Researcher: The target is a BclB domain-containing protein from Bacillota, possibly just one domain of it: MATIAGGLVGTAGLVGFGSSASNVTVAGGLIDLTGTVLGPLLDFAFSVPRAGTITSIAATFSTTVGLTLPGTVVTITAQLYFAPATSNTFAPIPGAAVTLVPPLTGVVALGTISSGIISGLSIPVLPGDRLMMVFTATAAGTGTLLTTVVGYASAGVNIV

The starting design is a 63-residue minibinder: SEIRFVKPDKELLESYKERFDIEDFGVLVYKDTDANGNPVNAYIYLAKKDGKWYEVAERYEPA

Co-folded model of the target and the binder:
Amino acid sequence: MATIAGGLVGTAGLVGFGSSASNVTVAGGLIDLTGTVLGPLLDFAFSVPRAGTITSIAATFSTTVGLTLPGTVVTITAQLYFAPATSNTFAPIPGAAVTLVPPLTGVVALGTISSGIISGLSIPVLPGDRLMMVFTATAAGTGTLLTTVVGYASAGVNIV
Amino acid sequence: SEIRFVKPDKELLESYKERFDIEDFGVLVYKDTDANGNPVNAYIYLAKKDGKWYEVAERYEPA
Repeated sequence: MATIAGGLVGTAGLVGFGSSASNVTVAGGLIDLTGTVLGPLLDFAFSVPRAGTITSIAATFSTTVGLTLPGTVVTITAQLYFAPATSNTFAPIPGAAVTLVPPLTGVVALGTISSGIISGLSIPVLPGDRLMMVFTATAAGTGTLLTTVVGYASAGVNIV
Repeated sequence: SEIRFVKPDKELLESYKERFDIEDFGVLVYKDTDANGNPVNAYIYLAKKDGKWYEVAERYEPA
């Protein structure tokens, strides 16, 4: 289960292609899986088995808790990160981000789905690269901006 | 509040430069406030191409 704490910004939720974690502490804005008790979190990344090109990404977030957001709009963004085979530090891939729609506002029932797909990407990958989808939430508006969004996150990457 | 420019490790930096055909990469890290005055950590990811720096991603988290 991925948890994205709201406010203007929240703690990053990590989604691998078979596992998820939340509240991962990062150093300098990069996600470093070696400096913590996060050994199991290295399984959260998808290992690229052959050279290819990322052409699209897809991401979905489904709420598991209802919430009410009067005057507040929560936007969820999914950003693809990579690490080369020789590094355990992940950095964002330029242009590989998608804003999930619809944003969350008003009365948000349990099981509300936000999703997005971005295509037309041409991002090279090499064998041994690791990919990880990072979900973040931002809040804006006149209402309460300290909002926690809880739910399930899933993601897919098309590599040709 | 202090603004820091954080560089990735050599292996990540070299791969990033080759993979995305850029000259340099780093992250501006600073403390900011959201619309309600709550403290946040800001991460602005910058890549350098053709002698100019471009923002390629940003991320904010509670401080």

Where does it sit?

Modeller: Across target strands and loops, including a hydrophobic patch around Phe82 and Pro94, nearby Asp129, and a loop at Gly28 and Gly29. All structures and outcomes here are computed predictions, untested by experiment.

Researcher: Does A35K strengthen the binder's predicted hold?

Modeller: No, predicted binding stays roughly where it was. In a binder loop, Ala35 grazes target Leu145; lysine rests against it more fully, without evident benefit.

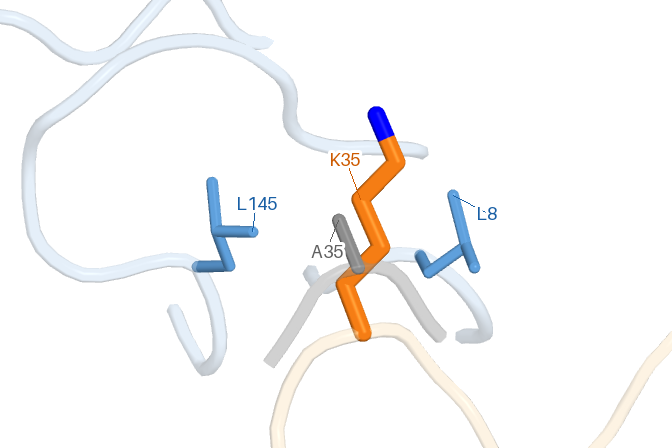
A35K near target Leu8 and Leu145, with the old side chain gray, the new orange and target residues blue. The close-ups each come from a single predicted structure, whose polar contacts are dashed; only those that persist from model to model count as bonds in the text.

Researcher: Is N36W predicted to bind more strongly than the current lead, still the starting design?

Modeller: No, equivalently. In the same loop, asparagine only brushes target Leu145. Tryptophan hydrogen-bonds to that residue's backbone and reaches target Gly6 and Thr144, so extra contacts alone guarantee nothing.

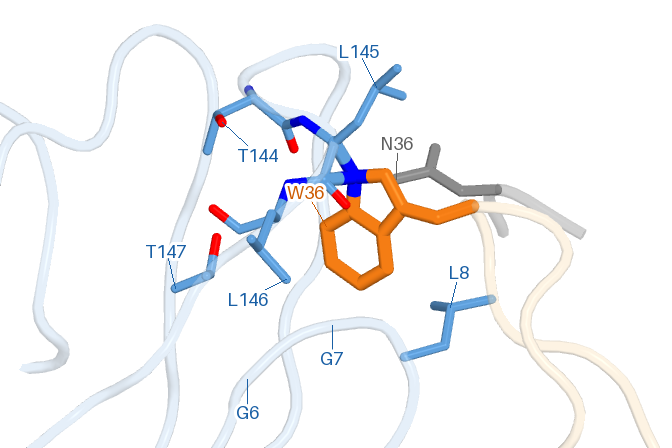
N36W near target Gly6, Thr144 and Leu145, with the old binder laid onto the new pose.

Researcher: With P8F, Y45K and V56I, would the modelled complex be more or less stable?

Modeller: Far less stable, with no reliable pose predicted. Binder Pro8 skims target Leu30, and binder Val56 touches target Pro94. The binder's strand residue Tyr45 lies against target Gly29, Leu30 and Pro92, where a charge may be unwelcome, but no substitution is isolated.

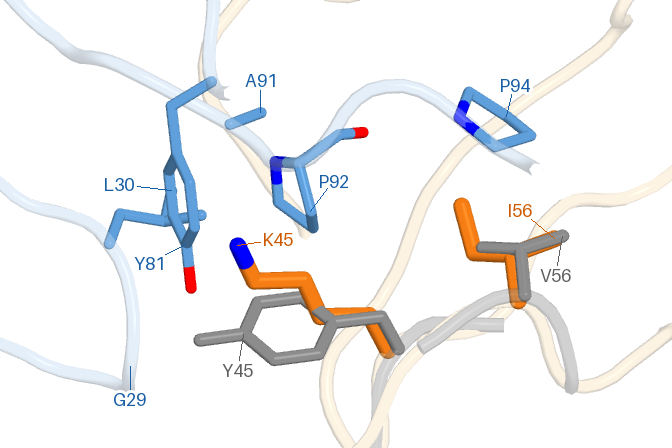
Y45K and V56I laid onto the earlier pose, near target Gly29, Pro92 and Pro94.

Researcher: Would dropping the E11Q, R19W and N38L variant mean missing a better binder?

Modeller: No, predicted binding declines sharply, and placement is uncertain. Binder Glu11 touches target Thr86, and binder Asn38 grazes target Leu146. The likelier loss is the salt bridge from Arg19, on the binder's helix, to target Asp129.

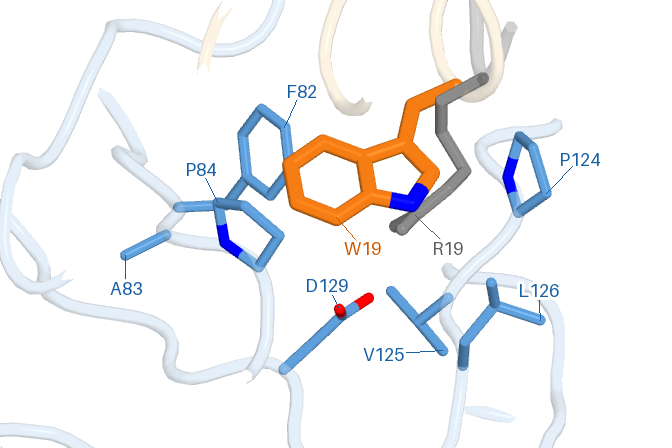
R19W laid onto the earlier pose, near target Leu126 and Asp129.

Researcher: After R59W, is modelled binding more or less avid?

Modeller: Less avid, the prediction suggests, with no dependable pose. Arg59, on the binder's last strand, hydrogen-bonds to the backbone of target Gly29 and touches target Thr136. A rigid indole may not reproduce that reach.

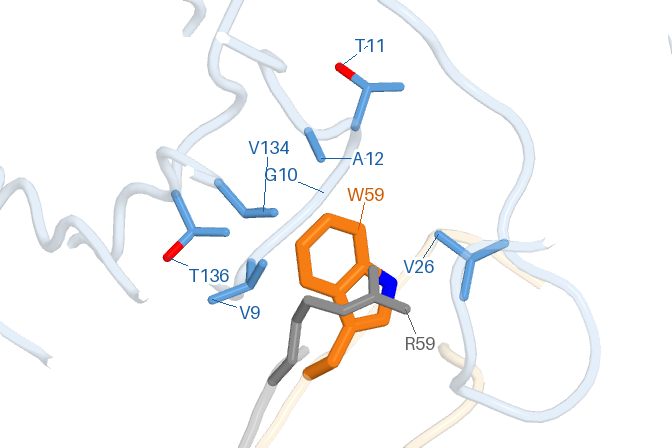
R59W near target Val9, Val134 and Thr136.

Researcher: Do R19L, V27M and V40A together strengthen the hold?

Modeller: No, predicted binding gets much weaker, and the pose is unresolved. Leucine cannot keep the salt bridge, while the replaced strand valines touch target Leu30 and Val9, respectively. Any of these changes could contribute.

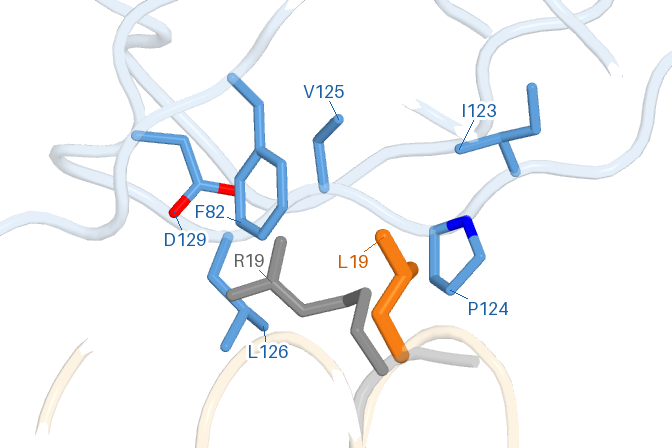
R19L laid onto the earlier pose, near target Pro124 and Asp129.

Researcher: Is the R19M, D34A and A57T variant stronger than the current lead?

Modeller: No, it is predicted to be far weaker, with no trustworthy pose. Binder Asp34 hydrogen-bonds to the backbone of target Leu8, and binder Ala57 meets target Pro92. Both change, though losing the arginine's charge is again a suspect.

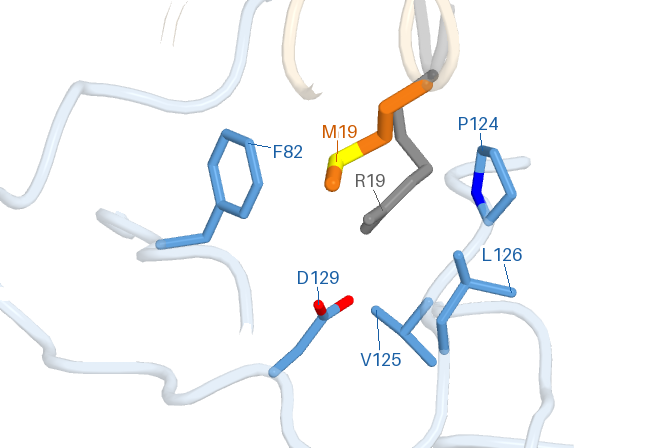
R19M laid onto the earlier pose, near target Leu126 and Asp129.

Researcher: With Y16M, would the complex be more or less stable?

Modeller: More stable, as modelled, so this becomes the current lead. On the binder's helix, methionine keeps tyrosine's contacts with target Phe82 and Ala91, giving up target Pro94 and a hydrogen bond to target Pro92's backbone. A flexible hydrophobic chain may fit better; the contacts alone don't explain the gain.

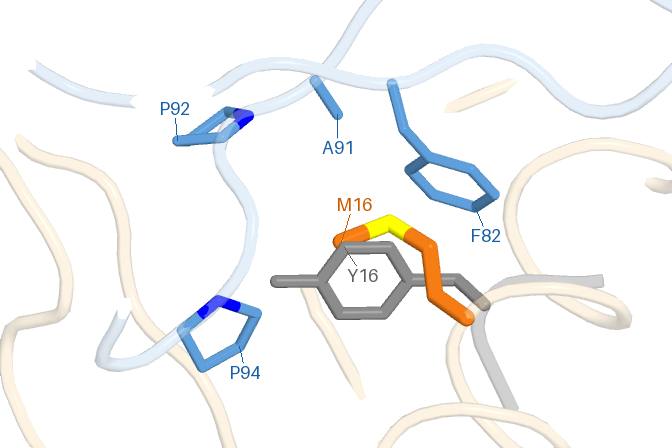
Y16M near target Phe82, Ala91, Pro92 and Pro94.

Researcher: Would skipping the F20Q, F25S and V56L variant mean missing a better binder?

Modeller: No, expected binding falls steeply, leaving no clear pose. Binder Phe20 nestles among target Phe82, Ile93, Pro94 and Ile123, while binder Phe25 and Val56 touch target Pro92. Swapping both rings for polar groups probably sacrifices hydrophobic packing.

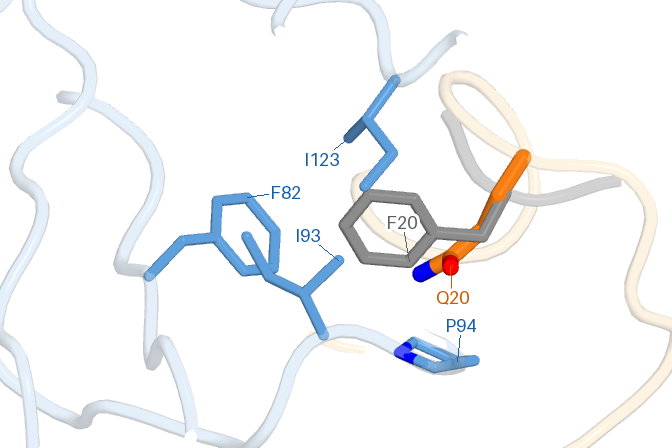
F20Q laid onto the earlier pose, near target Phe82, Ile93 and Ile123.

Researcher: After R19H, F20L and E61Y, is binding more or less avid?

Modeller: Much less avid by prediction, and the placement is doubtful. Binder Glu61 hardly reaches the target, so I suspect the helix substitutions: histidine is mostly uncharged, and leucine offers the hydrophobic patch less surface.

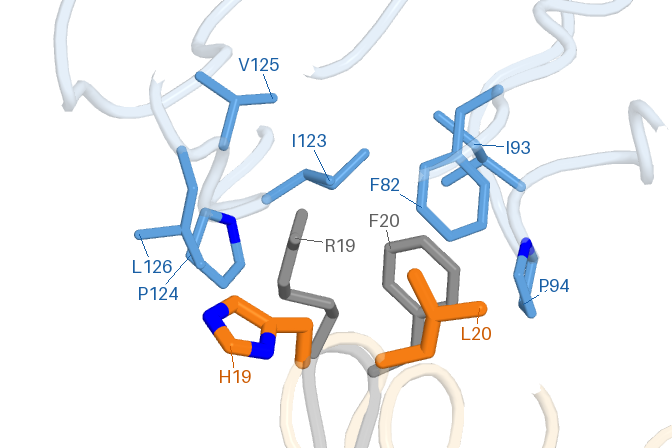
F20L and R19H laid onto the earlier pose, near target Phe82, Ile123 and Leu126.

Researcher: Does E11N strengthen the hold?

Modeller: No, computed binding stays about level. Glutamate at this helix position hydrogen-bonds to target Thr86, and asparagine bonds to its backbone, apparently an even trade.

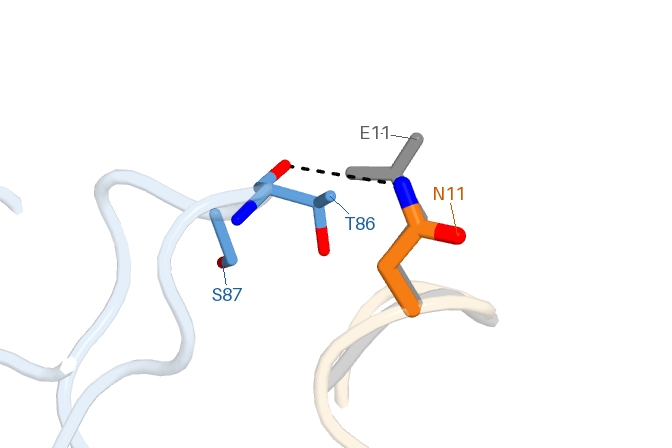
E11N near target Thr86 and Ser87.

Researcher: Is the V56Y variant stronger than the current lead?

Modeller: Yes, it is predicted to be far stronger and takes the lead. On the binder's last strand, valine touches target Pro92 and Pro94. Tyrosine keeps both, adds target Ile93 and hydrogen-bonds to Pro92's backbone, plausibly satisfying a polar group within a greasy surface.

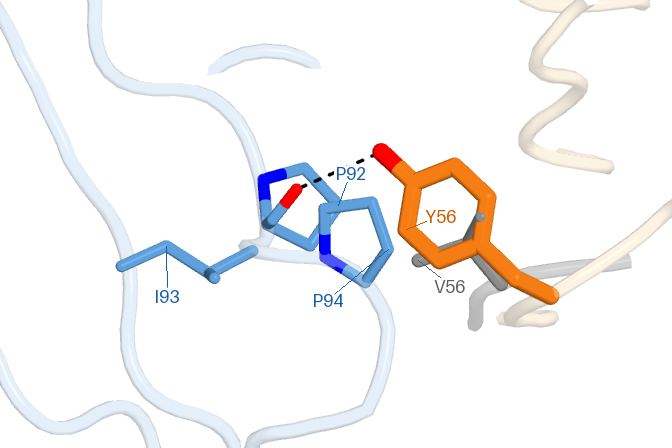
V56Y near target Pro92, Ile93 and Pro94.

Researcher: With E11Y, V40Y and Y45F, would the complex be more or less stable?

Modeller: More stable in the prediction, and all three carry forward. Binder Tyr11 makes little contact. Binder position 40 switches from target Val9 to Leu145, while binder Asp34 and Ala35 gain hydrogen bonds to that target loop's backbone. Binder Phe45 loses tyrosine's bond to target Gly29 but keeps its packing. Engaging the loop may help, though no substitution earns sole credit.

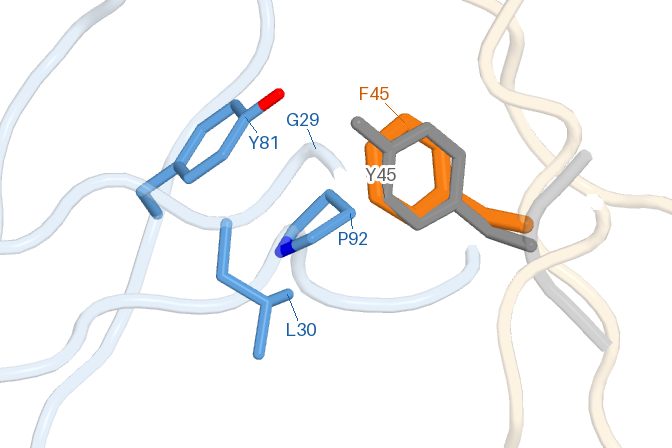
Y45F near target Gly29, Leu30, Tyr81 and Pro92.

Researcher: If I drop Y60Q, would I miss a better binder?

Modeller: No, predicted binding declines. The binder's strand residue Tyr60 leans on target Leu145, whereas glutamine merely brushes target Gly10. Binder Asp34 also loses its contacts with the Leu145 loop, suggesting the ring supports that arrangement.

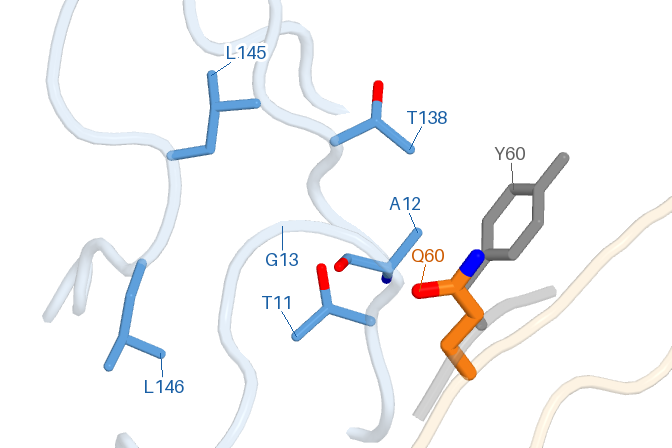
Y60Q near target Thr138, Leu145 and Leu146.

Researcher: After P62D, is binding more or less avid?

Modeller: Apparently neither; modelled binding looks unchanged. Near the binder's end, proline's packing against target Leu146 gives way to a hydrogen bond with target Gly10, backbone to backbone, which may compensate.

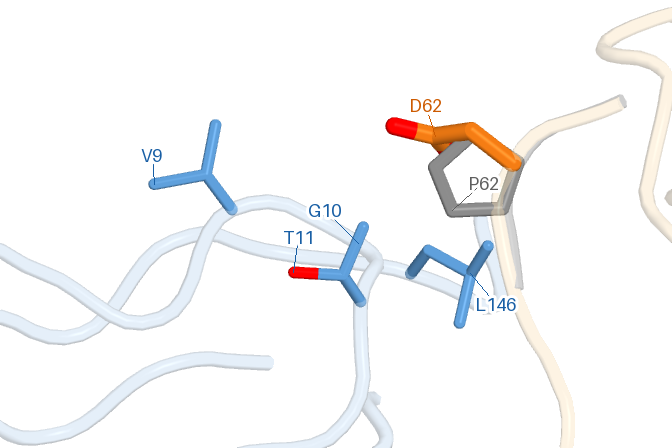
P62D near target Gly10 and Leu146.

Researcher: Does F20Y strengthen the hold?

Modeller: No, predicted binding gets weaker. The ring still meets target Phe82, Ile93 and Pro94 but loses Ile123. This hydrophobic pocket probably accommodates a hydroxyl poorly.

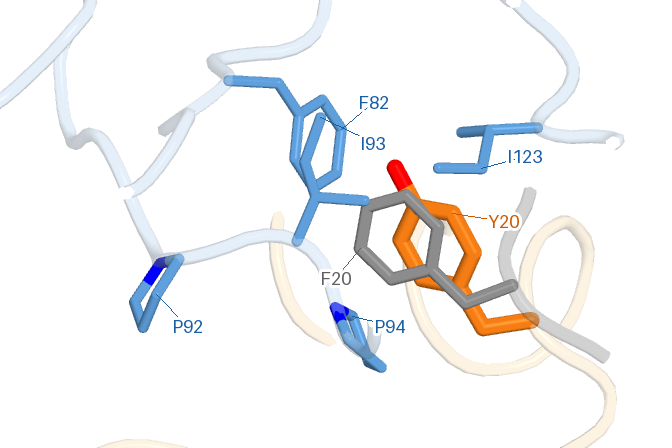
F20Y near target Phe82, Ile93, Pro94 and Ile123.

Researcher: Is the F25M, R59M and Y60R variant stronger than the current lead?

Modeller: No, far weaker as computed, and the pose shifts. Binder position 25 loses target Leu30 and Ala91, position 59 loses hydrogen bonds to target Gly29 and Tyr81, and position 60 leaves target Leu145 for Leu8. Their separate costs are unclear.

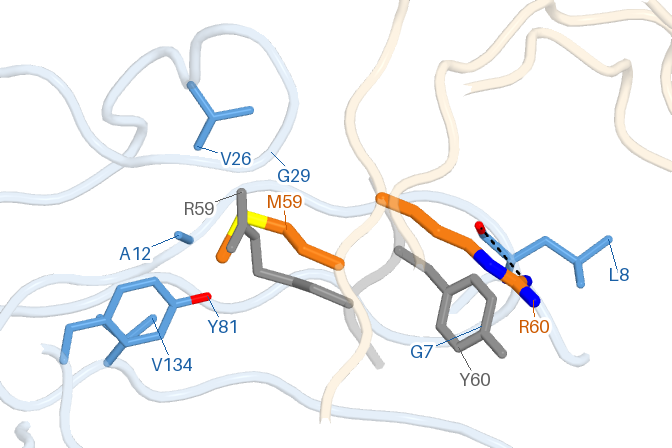
R59M and Y60R near target Leu8, Val26, Gly29 and Tyr81.

Researcher: With Y56F, would the complex be more or less stable?

Modeller: Far less stable, by prediction. Phenylalanine still covers target Pro92, Ile93 and Pro94 but cannot hydrogen-bond to Pro92's backbone, and binder Arg19 and Asp34 lose some packing. Only the hydroxyl is removed, so its bond probably matters greatly.

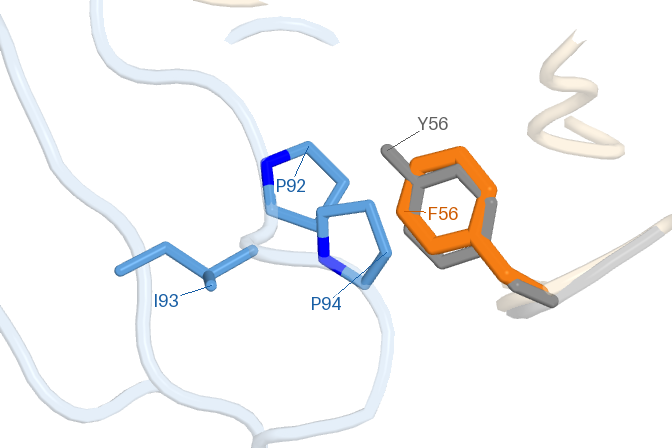
Y56F near target Pro92, Ile93 and Pro94.

Researcher: Which design is best overall?

Modeller: The one carrying E11Y, Y16M, V40Y, Y45F and V56Y, confidently posed and predicted to bind far better than the start: SEIRFVKPDKYLLESMKERFDIEDFGVLVYKDTDANGNPYNAYIFLAKKDGKWYEYAERYEPA

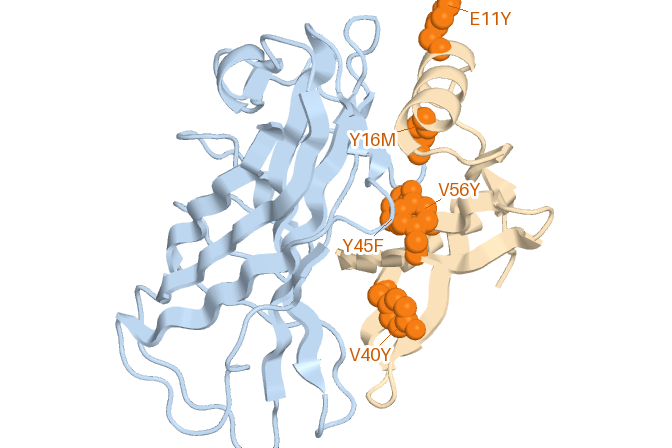
The final complex, with the target pale blue, the binder pale orange and side chains differing from the start as orange spheres.

Researcher: What does this target want from a binder?

Modeller: The predictions favor hydrophobic packing with well-placed polar bonds. Around target Phe82 and Pro92 to Pro94, that means binder Met16, Phe20 and especially Tyr56. They favor binder Arg59 reaching target Gly29 and Tyr81, and Tyr60 against target Leu145. Combined substitutions suggest, less firmly, keeping binder Arg19 for target Asp129 and aromatic rings at binder positions 25, 40 and 45.

Binder positions 11, 35, 36 and 62 look tolerant. The predictions discourage tryptophan at 59, swapping interface rings for polar chains, and treating tyrosine and phenylalanine as interchangeable: the hydroxyl is favored at 56, where it finds a backbone partner, and disfavored in the hydrophobic pocket facing 20.